# A nanobody against a bacterial DUF192 protein

A tryptophan in a surface loop is the landmark of this site on a bacterial DUF192 domain-containing protein. Around it lie other aromatic rings and a short helix rich in glutamate. The binder is a nanobody, a single antibody domain with three recognition loops, CDR1 to CDR3.

Target sequence: MLPTVKLGDQEVKLEVASSSEEIEHGLMYRTSMPETQGMVFLFHPHRPVAFWMYHTLISLDMLFVRDGKIVKICKQVPPCKSEDTSKCPTYPAESTIDVSEVIEVNGGYCDRHGVKEGDSVQFDFPSK

Starting nanobody: DVQLVESGGGLVQPGGSLRLSCAYSGSTSRIRLVDWYRQAPGKERELVAGIFRGFGDYADSTNYADSVKGRFTISRDSAKNTVYLQMNSLKPEDTAVYYCNAARSGRVDREDYWGQGTQVTVSS

Backbone model:
């Protein structure tokens, strides 16, 4: 049973990436994703991260989370289609960011649903 | 850590062929992207070809610079942790030092490793 989070006016179902391989794979190769679905990447303990879009075929909003709060949103992040991977940008631009989680949803989600930096998030992880 | 060793360079006549090898060792389980770059004297380093090992059932994906499409083929032997660049129909403009680059190219924590390079000289 997938965890959920309320982001703006919708409940979003989250695939979980917690192992090294799951985090490395992420949403690579997906050609579409439902509007109310996304992925949460877990960094426990929290640490600095930077993301990139190699082999990620859809545009994404990246929500960087620390201490239950969205500390940064990278909106409408485009796929990297460069043959030279050294030219794929990382996000956030020119830095890393210390996070406990990152949420990825469809590009434009945050604008469509009123999600802003500073918003609180509370994950509903199912009990085992 | 990851170590990369290129081999197979040399002197060859125009129209000839060479096969370069990039053997990678060390903490290699997360290496998914292996690229060949080249640098000719007085020029900037440029991508030649790359191979990405897909996740799960996804096939490997390859890419090539326009200048080498149809002449060069990149391939991987996972049992030997080695990537090959088969170079056919070589031209004088292919003369360069060829470098192997290996990367963890997942969604987070990009990290690149470079070899020392191997010289390819195409001359009559």
């Amino acid at each position: 049973m997938l965890p959920t989070v309320k982001l703006g006016d919708q409940e979003v179902k989250l695939e979980v990436a917690s192992s090294s391989e799951e985090i490395e794979h992420g949403l690579m190769y997906r050609t579409s994703m439902p509007e109310t679905q996304g992925m949460v990447f877990l960094f426990h303990p929290h640490r600095p991260v930077a993301f990139w879009m190699y082999h990620t075929l859809i545009s994404l909003d990246m929500l960087f989370v620390r201490d239950g709060k969205i500390v940064k949103i990278c909106k409408q992040v485009p796929p990297c289609k460069s043959e030279d991977t050294s030219k794929c940008p990382t996000y956030p631009a020119e830095s890393t960011i210390d996070v406990s989680e990152v949420i990825e949803v469809n590009g434009g989600y945050c604008d469509r649903h009123g999600v802003k930096e500073g918003d609180s998030v509370q994950f509903d992880f199912p009990s085992k | 850590d990851v170590q990369l060793v290129e081999s197979g360079g040399g002197l060859v006549q125009p129209g000839g062929s060479l096969r370069l090898s990039c053997a990678y060792s060390g903490s290699t389980s997360r290496i998914r992207l292996v690229d060949w770059y080249r640098q000719a004297p007085g020029k900037e380093r440029e991508l030649v070809a790359g191979i990405f090992r897909g996740f799960g059932d996804y096939a490997d994906s390859t890419n090539y610079a326009d200048s080498v499409k149809g002449r060069f083929t990149i391939s991987r032997d996972s049992a030997k942790n080695t990537v090959y660049l088969q170079m056919n129909s070589l031209k004088p403009e292919d003369t360069a030092v060829y470098y192997c680059n290996a990367a963890r190219s997942g969604r987070v924590d990009r990290e690149d490793y470079w070899g020392q390079g191997t010289q390819v000289t195409v001359s009559s």

Residues are numbered sequentially along each chain, not by an antibody scheme. All structures and binding outcomes here come from prediction, not measurement.

At the start, the nanobody's CDR3 runs alongside that tryptophan, the target's Trp52, while CDR2 lies against the helix and nearby loops. Each round changes the best design so far and is compared with it.

## Round 1: Phe55Tyr

Phe55Tyr ranks worse. The binder's Phe55, in CDR2, rests against the target's Glu21, Glu24, His25 and Met28. Tyrosine adds only a hydroxyl, which may be awkward to accommodate there, but the variant has no reliable pose to confirm this.

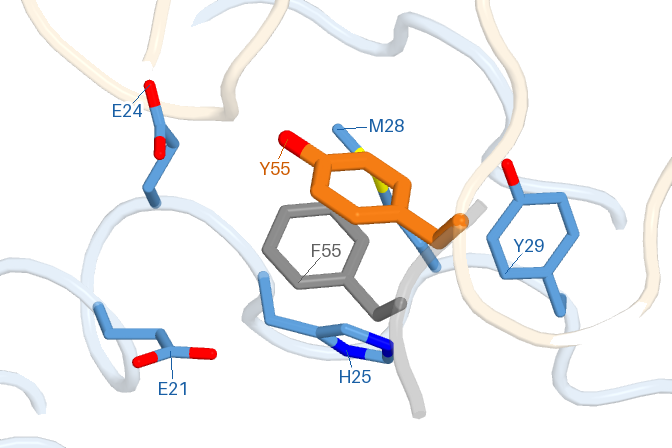
Phe55Tyr near the target's Glu21, Glu24, His25, Met28 and Tyr29, with the old side chain gray, the new one orange and target residues blue. Throughout, dashed lines are the polar contacts of just the one model drawn; some don't hold up in repeat predictions, and the text doesn't count them.

## Round 2: Phe52Gln/Asp109Tyr

Computed binding goes down with Phe52Gln/Asp109Tyr. The binder's Phe52, in CDR2, touches the target's Tyr54 and His55, and its Asp109, in CDR3, forms a salt bridge with the target's Arg47. A ring and a charge disappear together and the pose becomes uncertain, so either change could be responsible.

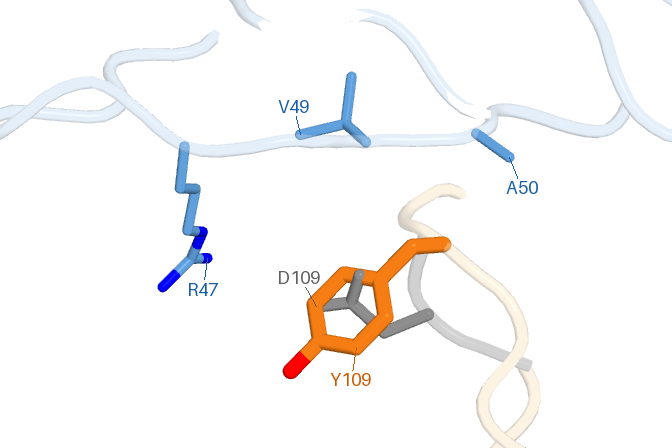
Asp109Tyr beside the target's Arg47, Val49 and Ala50.

## Round 3: Arg107Ser

Arg107Ser is predicted to destabilize the complex. The binder's Arg107, in CDR3, lies along the target's Glu24, Met28 and Phe51, makes backbone hydrogen bonds with Glu24 and Trp52, and pairs its charge with Glu104. Serine keeps the backbone groups but lacks the reach and charge, a likely reason no dependable pose emerges.

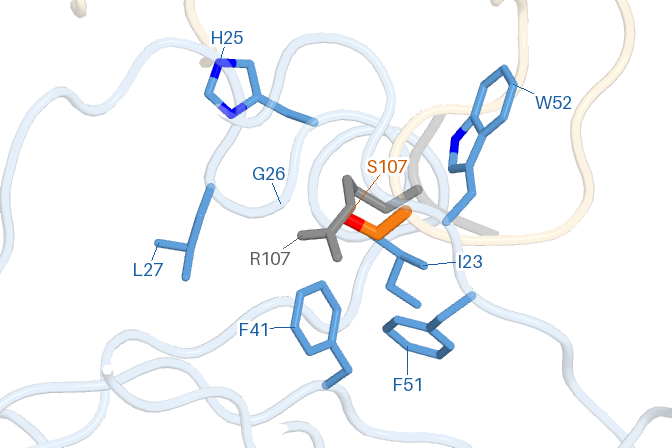
Arg107Ser among the target's Ile23, Leu27, Phe41, Phe51 and Trp52.

## Round 4: Gly106Ile

With Gly106Ile, computed binding stays about level. The binder's Gly106, in CDR3, hydrogen-bonds through its backbone to the target's Trp52. Isoleucine keeps that bond, adds one to Glu24 and leans on Trp52 and Tyr54.

Elsewhere, the binder's Arg32 gains a salt bridge to the target's Glu21, while its Arg107 touches Ile23 but loses the backbone bond to Glu24. Gains and losses may cancel, and the starting design stays in place.

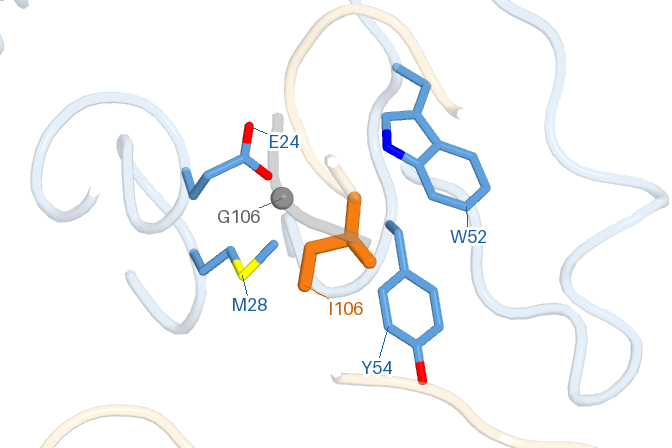
Gly106Ile with the target's Glu24, Met28, Trp52 and Tyr54.

## Round 5: Arg110Pro

The Arg110Pro variant ranks worse. In CDR3, the binder's Arg110 contacts the target's Trp52 and Ser86 and hydrogen-bonds to the Thr85 backbone. Proline cannot donate that bond and also constrains the loop. Either could explain why the variant cannot be placed with confidence.

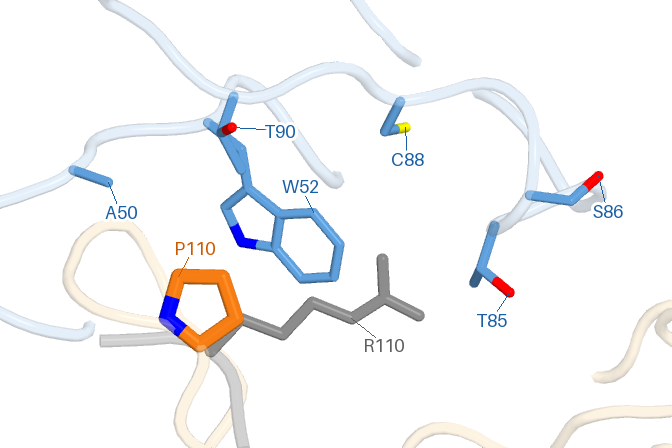
Arg110Pro near the target's Trp52, Thr85 and Ser86.

## Round 6: Tyr58Phe/Gly106Thr

Together, Tyr58Phe/Gly106Thr lower computed binding. The binder's Tyr58, in CDR2, meets the target's Tyr29, and its Gly106 bonds to Trp52. One change removes a hydroxyl and the other adds a branched, polar side chain. The new contacts are unresolved, and the two effects cannot be separated.

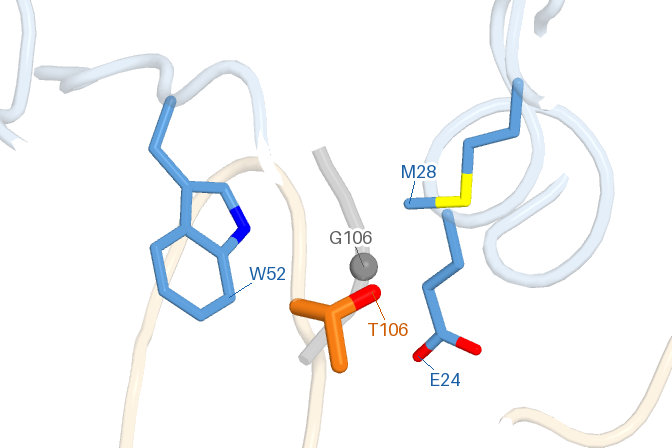
Gly106Thr beside the target's Glu24, Met28 and Trp52.

## Round 7: Asp109Glu

Asp109Glu is predicted to destabilize the complex. Glutamate retains the charge that pairs the binder's Asp109 with the target's Arg47, yet gives no trustworthy pose. It is one carbon longer, which suggests that length matters here.

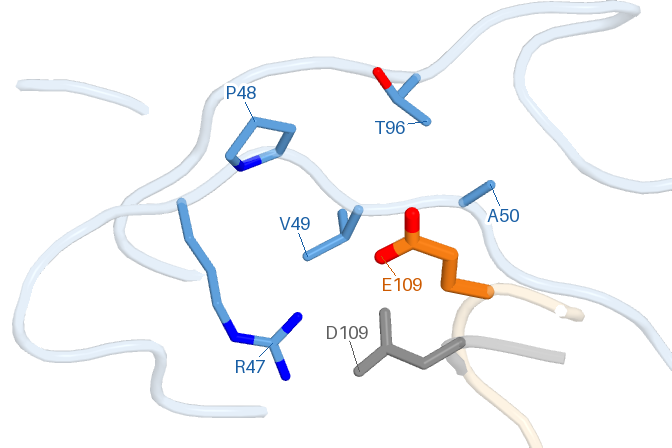
Asp109Glu near the target's Arg47, Pro48, Val49 and Ala50.

## Round 8: Ser105Ala

Ser105Ala ranks better and is carried forward. The binder's residue 105, in CDR3, sits against the target's Trp52 both before and after. A methyl group plausibly suits the largely nonpolar indole ring better than a hydroxyl does. The binder's Arg110 also gains a further hydrogen bond to the target's Thr85.

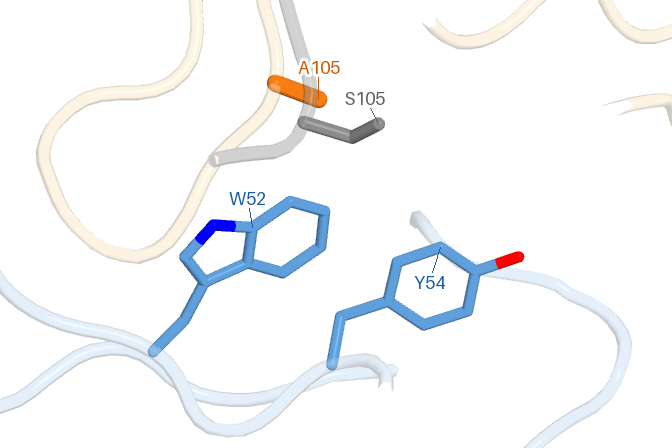
Ser105Ala beside the target's Trp52 and Tyr54.

## Round 9: Gly106Glu

Computed binding falls sharply with Gly106Glu. In place of glycine's backbone bond to the target's Trp52, no definite contacts can be assigned. Isoleucine was tolerated here, so bulk alone is an unlikely cause. Repulsion from the target's nearby Glu24 is more plausible.

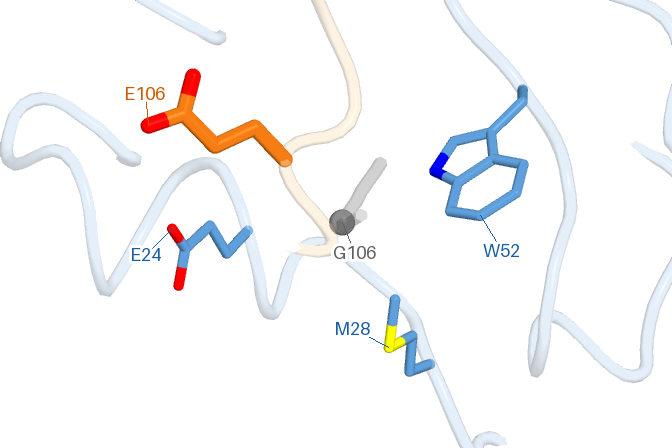
Gly106Glu with the target's Glu24, Met28 and Trp52.

## Round 10: Leu33Phe

Leu33Phe ranks far worse. The binder's Leu33, in CDR1, touches the target's Thr85. A larger, rigid ring may crowd this spot, though the model offers no firm placement to show a clash.

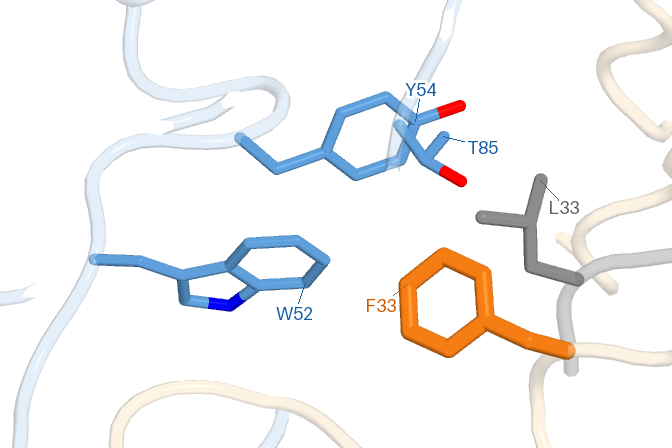
Leu33Phe near the target's Trp52, Tyr54 and Thr85.

## Round 11: Phe52Tyr/Phe55Met

The pair Phe52Tyr/Phe55Met is predicted to destabilize the complex greatly. In the best design so far, the binder's Phe52 contacts the target's Met28, Tyr54 and His55, while its Phe55 spans Glu21, Glu24, His25, Met28 and Tyr29. The variant has no settled pose. An added hydroxyl, a flexible chain replacing a flat ring, or both may spoil the fit.

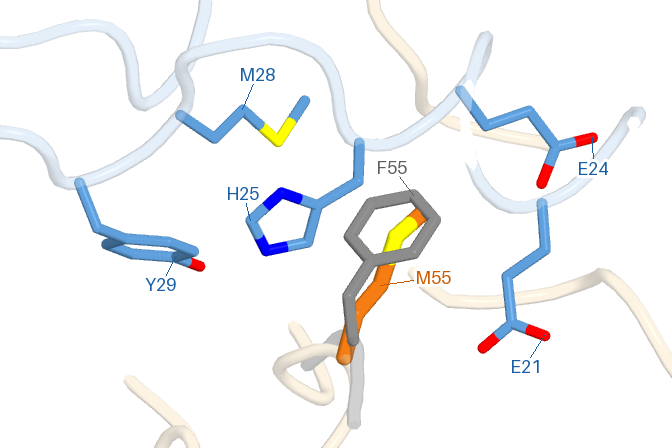
Phe55Met against the target's Glu21, Glu24, His25, Met28 and Tyr29.

## Round 12: Arg32Leu

Arg32Leu brings computed binding down. The binder's Arg32, in CDR1, forms a salt bridge with the target's Glu21, whereas leucine simply rests against Glu24. On this acidic helix, a nonpolar contact appears to be a poor trade for a charge pair.

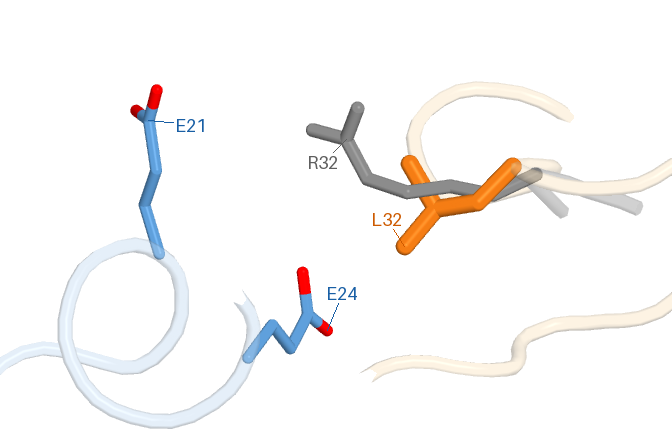
Arg32Leu beside the target's Glu21 and Glu24.

## Round 13: Gly54Ile

Gly54Ile ranks worse. The binder's Gly54, in CDR2, only grazes the target's Tyr29, and the variant's pose is unreliable, so contacts explain little. The loop may need a backbone shape that glycine adopts more easily.

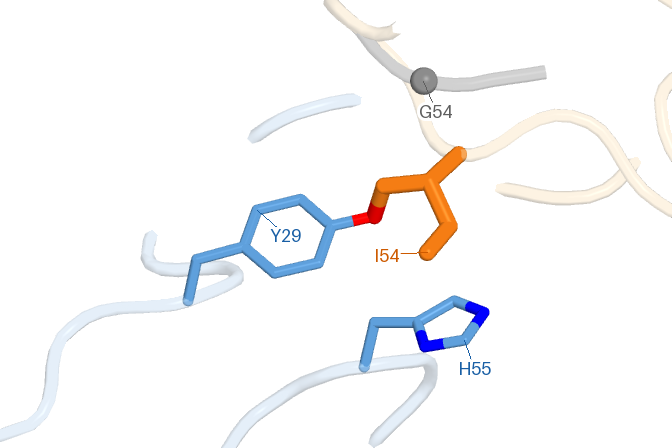
Gly54Ile near the target's Tyr29 and His55.

## Round 14: Phe52Ser/Val108Phe

Phe52Ser/Val108Phe causes a large drop in computed binding. Serine removes the binder's ring from the target's Met28, Tyr54 and His55. The binder's Val108, in CDR3, nestles among the target's Ile23, Phe43, Val49 and Phe51, a pocket that phenylalanine might overfill. No credible pose results, and neither change is tested alone.

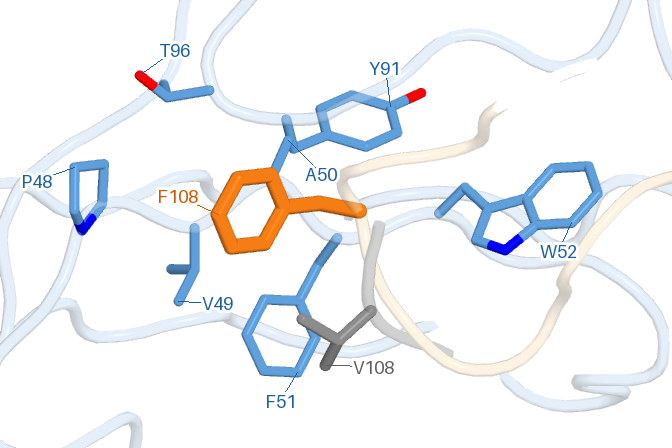
Val108Phe, laid onto the earlier design's pose, near the target's Val49, Ala50, Phe51 and Trp52.

## Round 15: Arg107Asn

Arg107Asn is predicted to destabilize the complex severely. Besides its earlier contacts, the binder's Arg107 now hydrogen-bonds to the target's Thr56. Asparagine, like serine, is short and neutral and leaves the pose undetermined. Polarity alone does not seem to replace a long chain carrying positive charge to the target's Glu104.

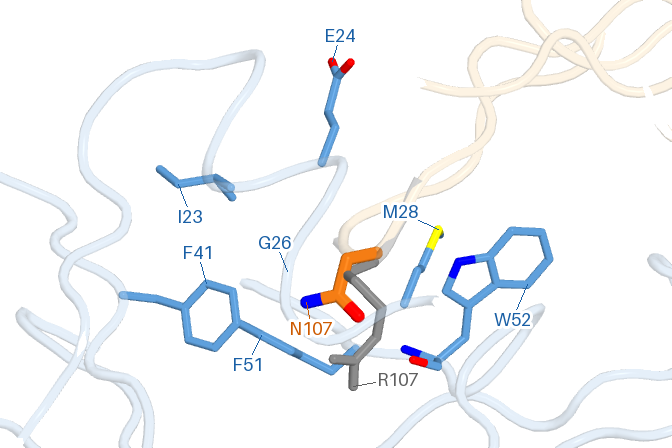
Arg107Asn among the target's Ile23, Glu24, Met28, Phe51 and Trp52.

## Round 16: Arg104Lys

Computed binding goes up with Arg104Lys, which joins Ser105Ala in the best design so far. Neither arginine nor lysine at this CDR3 position touches the target consistently, so the contacts do not explain the gain.

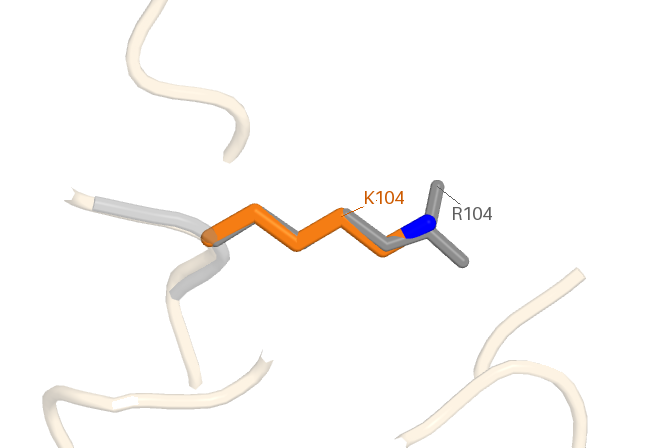
Arg104Lys, with no target residue close enough to be drawn.

## Round 17: Asp109Tyr

On its own, Asp109Tyr ranks far worse. The binder's Asp109 pairs with the target's Arg47 and hydrogen-bonds to the Ala50 backbone through both side chain and main chain. Tyrosine keeps only the main-chain bond and touches the target's Thr90. The binder's Arg110 also loses its hydrogen bonds to the target's Thr85, suggesting that the ring disturbs its neighbor.

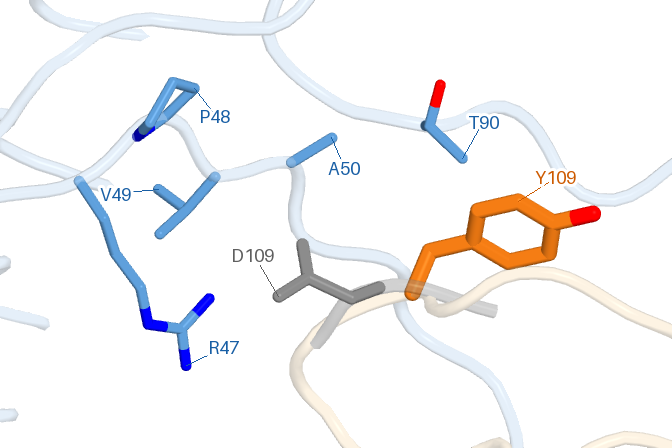
Asp109Tyr near the target's Arg47, Ala50 and Thr90.

## Round 18: Val108Ile/Asp109Asn

Val108Ile/Asp109Asn is predicted to stabilize the complex and is kept. The binder's Ile108 retains contact with the target's Ile23, Phe43 and Phe51, while the Val49 contact passes to the binder's Asn109. Asparagine gives up the Arg47 salt bridge, keeps both bonds to Ala50 and adds one to the Pro48 backbone. The binder's Arg107 loses its bond to the target's Thr56.

Unlike aspartate, asparagine can donate hydrogen bonds from its side chain, which may suit this stretch of backbone. The gain, however, belongs to the pair.

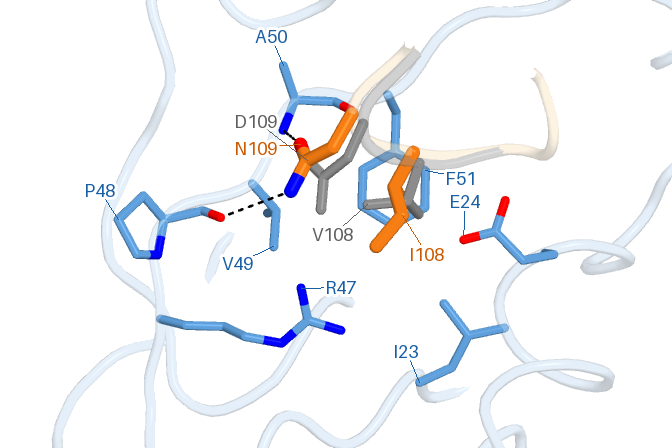
Val108Ile/Asp109Asn with the target's Ile23, Arg47, Pro48, Val49, Ala50 and Phe51.

## The resulting design

The best design overall carries Arg104Lys/Ser105Ala/Val108Ile/Asp109Asn, all in CDR3. It ranks far better than the start, and its predicted interface is moderately confident.

Final nanobody: DVQLVESGGGLVQPGGSLRLSCAYSGSTSRIRLVDWYRQAPGKERELVAGIFRGFGDYADSTNYADSVKGRFTISRDSAKNTVYLQMNSLKPEDTAVYYCNAAKAGRINREDYWGQGTQVTVSS

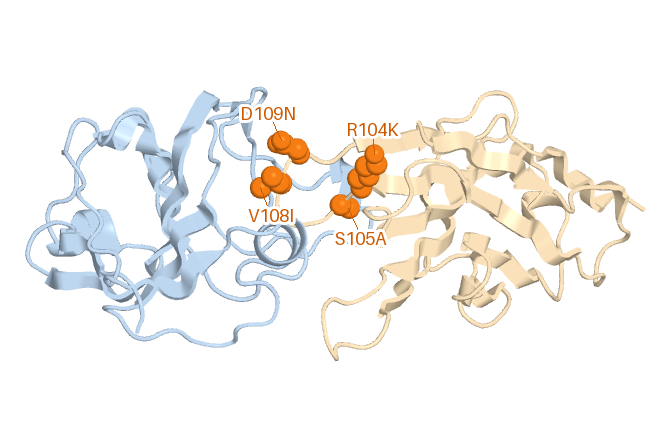
The final complex, with the target pale blue, the binder pale orange and side chains that differ from the start as orange spheres.

## What this target wants from a binder

The predictions favor a CDR3 that hydrogen-bonds along the target's backbone from Pro48 to Trp52. Binder position 107 wants arginine, reaching the target's Glu104, and Arg110 is worth keeping beside the target's Trp52 and Thr85. Alanine suits binder position 105, against the tryptophan, and lysine is preferred at 104 for reasons unseen. The favored pair at 108 and 109 is isoleucine for the hydrophobic pocket and asparagine for the backbone; a short polar side chain at 109 seems to matter more than its charge.

Outside CDR3, the predictions favor keeping the binder's Arg32 opposite the acidic helix and its Phe55 and Phe52 around the target's Met28, although Phe52 is only ever changed alongside another residue. The binder's framework Tyr37 and Ser61 bond to the target's Asp84 and His55 but remain untested.

In the binder, the predictions argue against short neutral residues at 107, glutamate at 106, glutamate or tyrosine at 109, proline at 110, tyrosine at 55 and added bulk at 33 or 54.